# A minibinder against a Vibrio DUF2787 family protein

The target is a DUF2787 family protein from Vibrio: MNISNVANPLSDRDLPISEALVSLIKKQLEAHLSNFNHYRSVTINFKDPRYSMEKGGYHPVEIRLEQVDDEWHFDYITDFCFDGSPYAELVKDIDWNVKEKQCYTMLSGWLSPSDSYELFELWQDNFISYVEMEVFDITVTTDA

The starting binder is: MKIPEKNRRKLERLLGKEGVDLTDEELFEAAEEQVEEAEESGEPLPIGVRLIKDRINIVKADNE

Backbone model:
């Protein structure tokens, strides 16, 4: 299996996806699927079952990868939160569209590439730590 | 309170206090104060503050 550390392996303007994140994803795919190279895309969902507006908890995360020319590439990485309304709706807090090189946040709207890069570095460190702490129930879905 | 070096550096970066000579206790208290001040507003936390709160949770888990 080949998962690129970057959406475009020759561009330093891509998100700073670390080897640790790639290894984490690879490990989850291997644990959940007998032959993930069979699929055209996979979506990994990270959910804290106790996350609620009242008690807080760990924000849900969804990561999608797709296979192009026998290489896996990140499609998007999305962090969700409750929107603070009385209806307690789950909305996108940070949405990295890795494939299209765009980043949208609930608080600030569209980010410049430089701001997106910086935010991702900080977010990624926290996320990897949370996965290592096993705070999430992790599921994988596929598109054959 | 002891903060492993890895977590200490990440917390310093989040708070904008890299190179400031703080004890582990002072650094952790500064982080908690910033989160508490933001939470008192009743508004959703700014993303930067949320990341600080995340790191506080990680440090607490390490100390059990």

All structures and effects on binding described here are computed predictions, not measurements.

## Charged and nonpolar contacts on helices 1 and 3

Trial 1, Arg50His on the binder's helix 3, is predicted to destabilize the complex. Arg50 forms salt bridges with target Asp79 and Asp93, and both packs against and hydrogen-bonds to target His59. The variant cannot be placed reliably, but histidine, shorter and mostly neutral, is probably a poor partner for these aspartates.

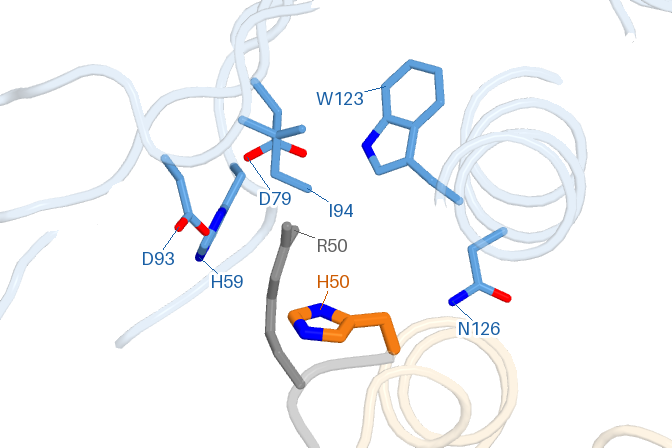
Arg50His overlaid on the earlier pose, with the old side chain gray, the new one orange and target residues, including His59, Asp79 and Asp93, blue. Throughout, dashed lines are the polar contacts of just the one model drawn; the discussion ignores those that don't recur across predictions.

In trial 2, Lys10Arg on helix 1 leaves predicted affinity about the same. Arginine keeps lysine's packing against target Asp125 and adds a salt bridge to it, while binder Arg55 loses its hydrogen bond to that residue's backbone. Gain and loss may cancel. The starting design remains the incumbent, the best so far.

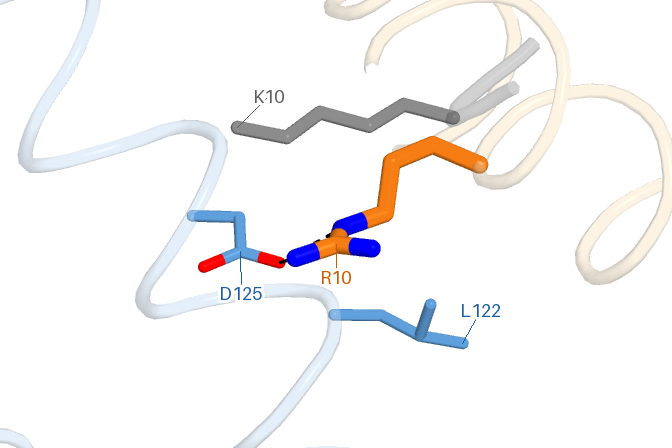
Lys10Arg beside target Leu122 and Asp125.

Trial 3, Ile58Ser, scores below the incumbent. From helix 3, Ile58 rests against target Asn126, Ser129, Tyr130 and Met133. The variant's binding mode is uncertain, though a small polar serine presumably covers this surface less well.

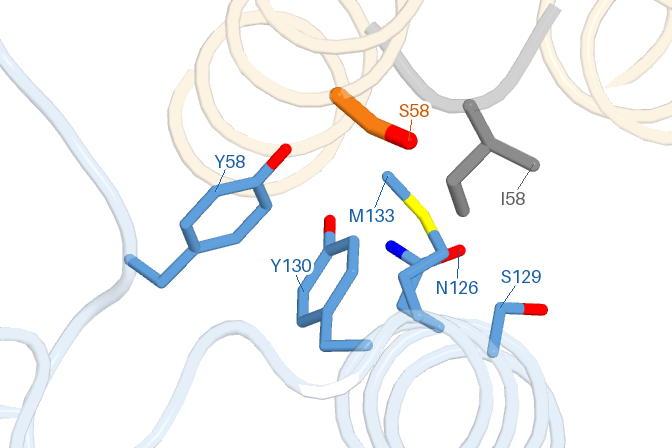
Ile58Ser with target Asn126, Ser129, Tyr130 and Met133.

Trial 4 combines Arg13His, Ile47Ala and Asp54Lys, and predicted affinity decreases. In the incumbent, Arg13 pairs with target Glu121 and touches Leu122; Ile47 packs against target Ile94, Thr105 and Leu119; and Asp54 meets target Asn126 and Tyr130. No dependable arrangement emerges, and the cost could come from a lost salt bridge, reduced packing or the charge reversal.

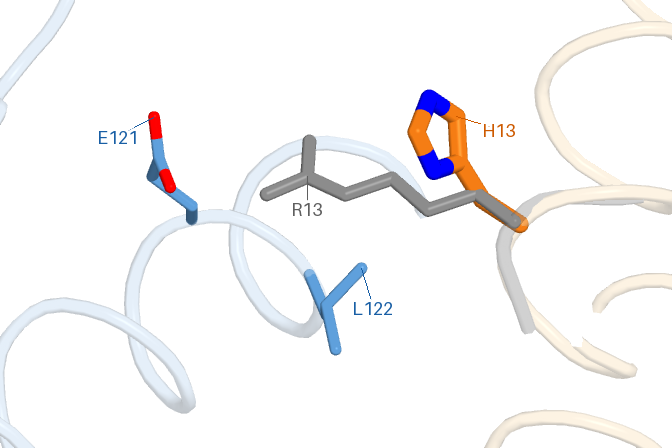
Arg13His overlaid on the earlier pose, near target Glu121 and Leu122.

## The target helix from Glu118 to Tyr130

Trial 5, Asp54Glu on helix 3, is predicted to stabilize the complex. Aspartate packs against target Asn126 and Tyr130, with backbone and side-chain hydrogen bonds to the tyrosine. Glutamate still lies against Tyr130 but hydrogen-bonds to Asn126 instead. Its extra methylene may let the same charge reach polar partners more comfortably. This variant becomes the incumbent.

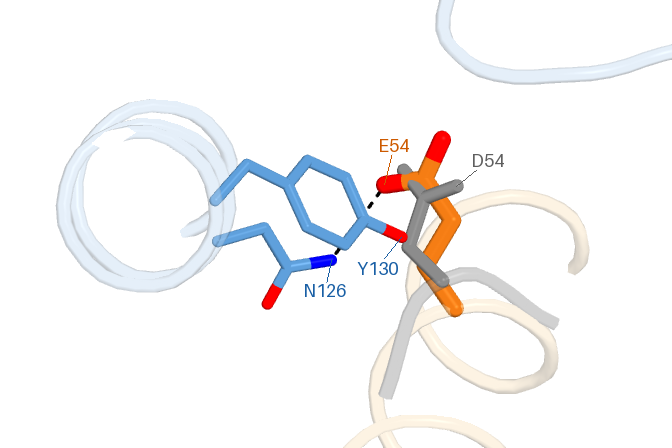
Asp54Glu with target Asn126 and Tyr130.

Trial 6, Lys10Ile, scores level with the incumbent and is not kept. Isoleucine leans on target Asp125 as lysine does, which suggests that a positive charge at this position matters little.

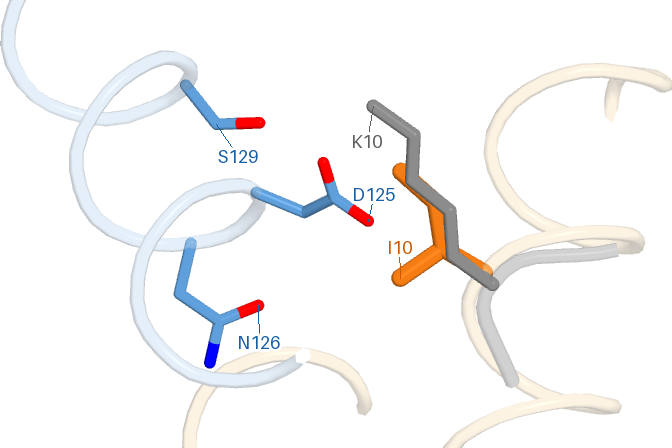
Lys10Ile near target Asp125, Asn126 and Ser129.

Trial 7 brings together Arg50Gln, Leu51Phe and Ile58Thr, and is expected to hurt greatly. Glutamine lacks the charge that Arg50 offers target Asp79 and Asp93. Phenylalanine may crowd the spot where Leu51 meets target Leu122 and Trp123, and threonine offers target Tyr130 less nonpolar surface than Ile58 does. The new contacts are unresolved, and no substitution can be singled out.

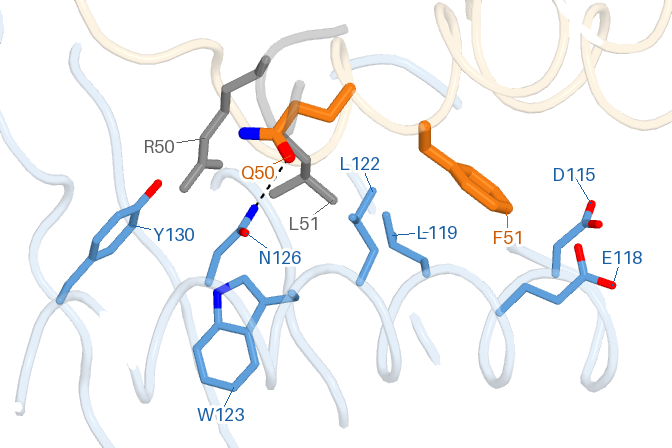
Arg50Gln and Leu51Phe among target residues including Leu119, Leu122 and Trp123.

With Lys6Phe, Arg13Gln and Arg50Ser in trial 8, predicted affinity decreases sharply. Binder Lys6 only grazes target Glu132, but the arginines supply salt bridges to target Glu121, Asp79 and Asp93. Stripping positive charge from a face that meets an acidic surface plausibly explains why the variant finds no clear placement.

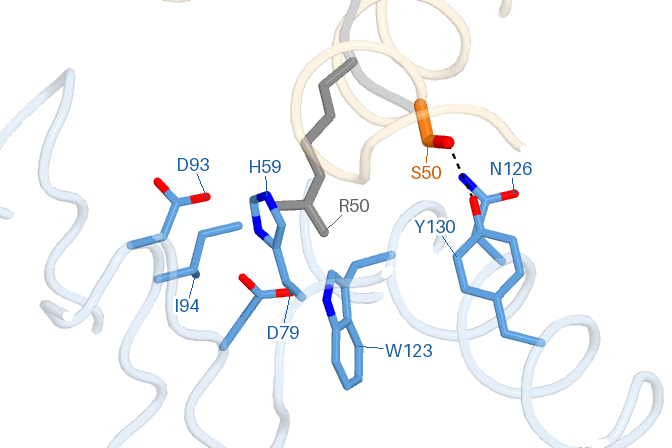
Arg50Ser with nearby target residues, including His59, Asp79 and Asp93.

Trial 9 joins Lys10Ile, Lys53Ile and Arg55Lys, and scores far above the incumbent. Binder position 10 leaves target Asp125 to pack against Glu118 and Leu122. Lys55 forms a salt bridge with target Asp125, replacing arginine's hydrogen bonds to that residue's backbone and to Asn126 and Ser129. Position 53 has no lasting target contact before or after.

Other contacts adjust too. Binder Arg13 switches its salt bridge from target Glu121 to Glu118, binder Lys6 takes over Glu121, and binder Leu51 gains target Leu119. Binder Leu14 loses target Leu122, and binder Arg50 loses its hydrogen bond to target His59. Better matching of charges and nonpolar surfaces may underlie the gain. Lys10Ile alone is neutral, so the credit goes to the combination, which is carried forward whole.

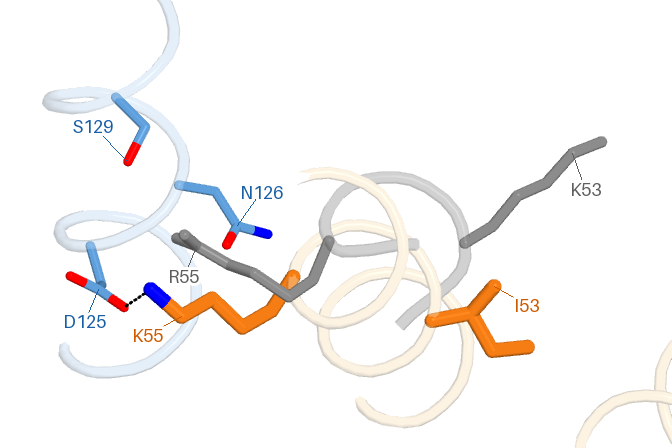
Arg55Lys and Lys53Ile, with target Asp125, Asn126 and Ser129.

## The binder's N-terminal helix

In trial 10, Lys replaces Arg9 (Arg9Lys) with no appreciable change in predicted affinity, and the incumbent stays. Neither side chain engages the target consistently, and the charge is preserved.

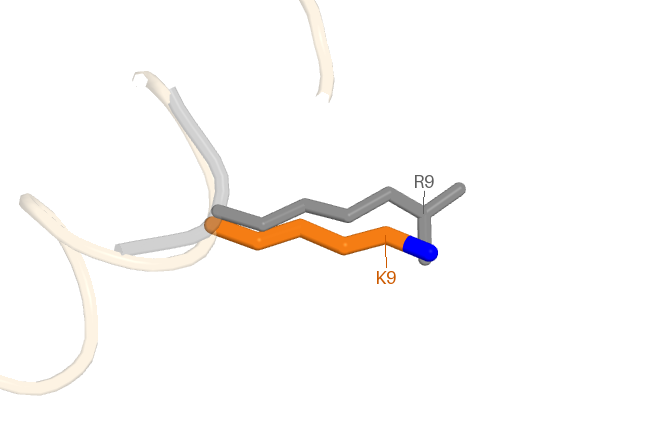
Arg9Lys, with no target residue close enough to draw.

Trial 11, Lys6Tyr, is predicted to destabilize the complex severely. Lys6 now holds a salt bridge with target Glu121, which a neutral aromatic ring cannot reproduce. Tyrosine's own contacts are unknown, but the result suggests that this ion pair matters.

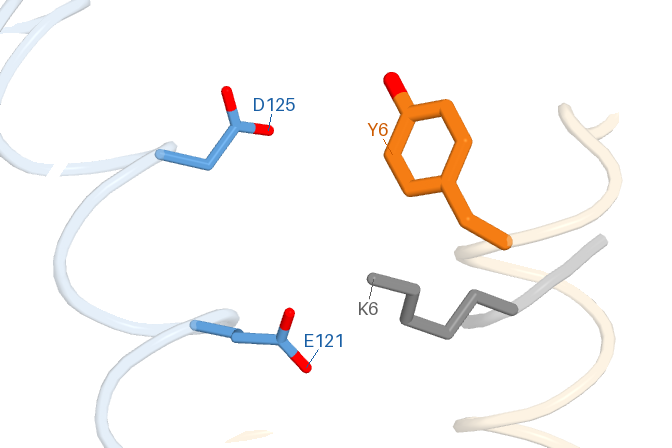
Lys6Tyr overlaid on the earlier pose, near target Glu121 and Asp125.

## Helix 3 and the neighboring helix 2

Trial 12, Glu54Arg, scores far below the incumbent. At this stage Glu54 hydrogen-bonds to target Tyr130. Arginine reverses the charge, adds length and cannot accept a hydrogen bond as a carboxylate does, any of which might explain the lack of a well-defined complex.

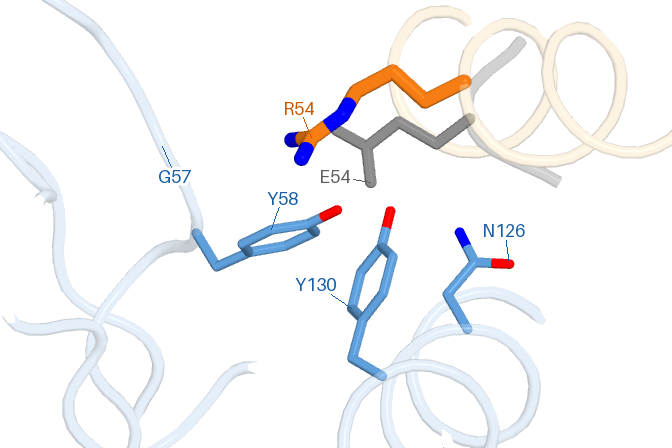
Glu54Arg overlaid on the earlier pose, near target Tyr58, Asn126 and Tyr130.

Trial 13, Gln34Ala, is expected to help, and it gives the new incumbent. Position 34 lies on helix 2, where neither residue keeps contact with the target, so the contacts do not explain the gain. Alanine's preference for helices might steady the binder's fold.

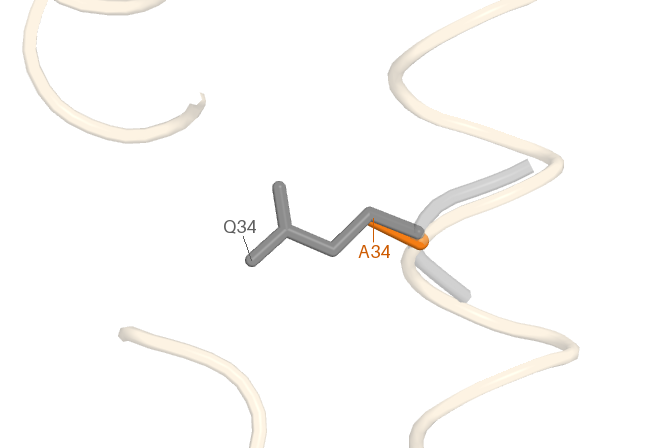
Gln34Ala, with no target residue close enough to draw.

With Lys55Ile in trial 14, predicted affinity decreases steeply. The salt bridge to target Asp125 gives way to packing against Leu122, and the binder shifts. Its Ile10 loses target Glu118 and Leu122, its Ile47 trades target Ile94 for Leu111 and Asp115, and its Leu45 reaches target Leu107. The ion pair appears to help hold the binder in register.

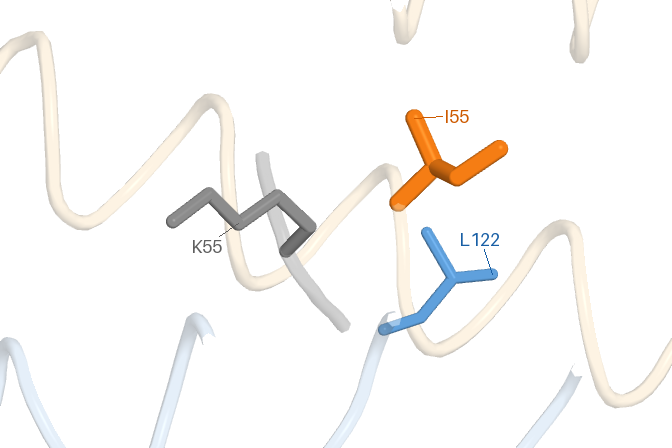
Lys55Ile beside target Leu122, with the old binder overlaid on the new pose.

Trial 15, Lys55Pro, is expected to hurt badly. Proline also gives up the charge that pairs with target Asp125 and, lacking a backbone amide hydrogen, may distort helix 3. There is no trustworthy model of this complex to separate the two effects.

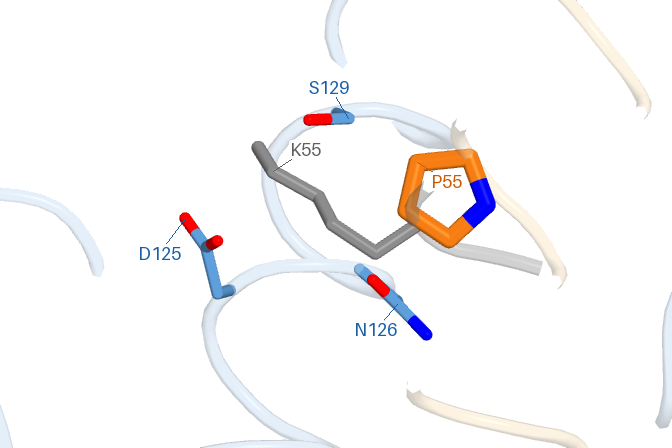
Lys55Pro overlaid on the earlier pose, near target Asp125, Asn126 and Ser129.

Trial 16, Glu54Tyr, is predicted to destabilize the complex greatly. A bulky neutral ring replaces the carboxylate bonded to target Tyr130, and the binder's position becomes uncertain. Together with trials 5 and 12, this suggests a preference for a flexible acidic side chain.

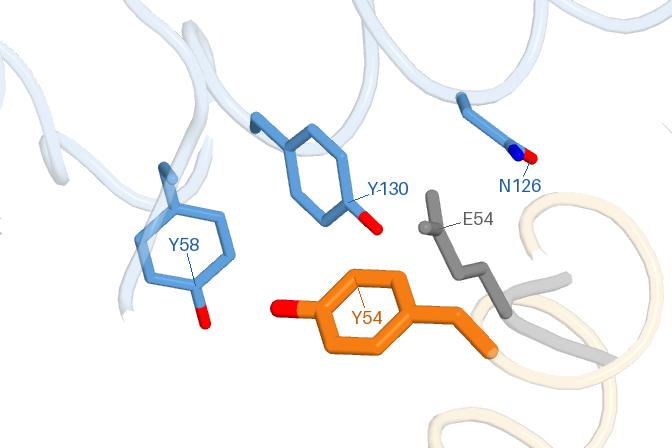
Glu54Tyr overlaid on the earlier pose, near target Tyr58, Asn126 and Tyr130.

## The interface as a whole

The best design comes from trial 13. It carries Lys10Ile, Gln34Ala, Lys53Ile, Asp54Glu and Arg55Lys, scores far above the start and has a confidently predicted interface.

Its sequence is: MKIPEKNRRILERLLGKEGVDLTDEELFEAAEEAVEEAEESGEPLPIGVRLIIEKINIVKADNE

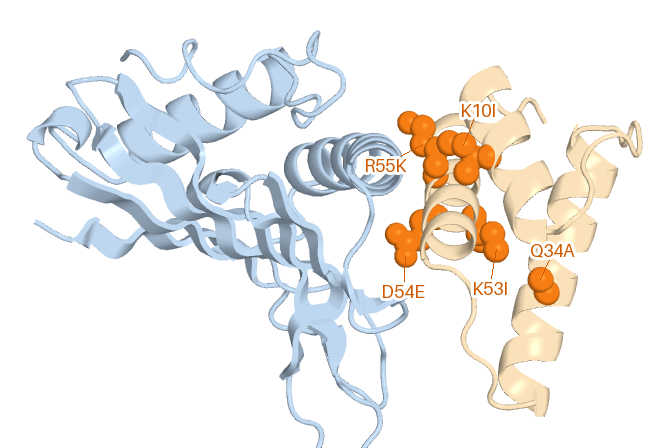
The final complex, with the target pale blue, the binder pale orange and side chains that differ from the start as orange spheres.

The predictions favor a nonpolar center ringed by matched polar groups. Aliphatic side chains supply the center: binder Ile47 against target Ile94, Thr105, Leu107 and Leu119; binder Leu51 against target Leu119, Leu122 and Trp123; binder Ile10 and Ile52 against target Leu122; and binder Ile58 against target Asn126, Ser129 and Tyr130. Positions 47 and 51 vary only in combinations, and 52 not at all, so their exact needs are less certain.

Around this center, the predictions favor positive charges facing the target's acids: binder Lys6, Arg13, Arg50 and Lys55 pair with target Glu121, Glu118, Asp93 and Asp125, respectively. They also favor glutamate at binder position 54, beside target Tyr130, and alanine at 34, outside the interface. The changes they argue against are removing the charge at 6, 50 or 55, putting a basic or aromatic residue at 54, and shrinking Ile58 to a small polar side chain.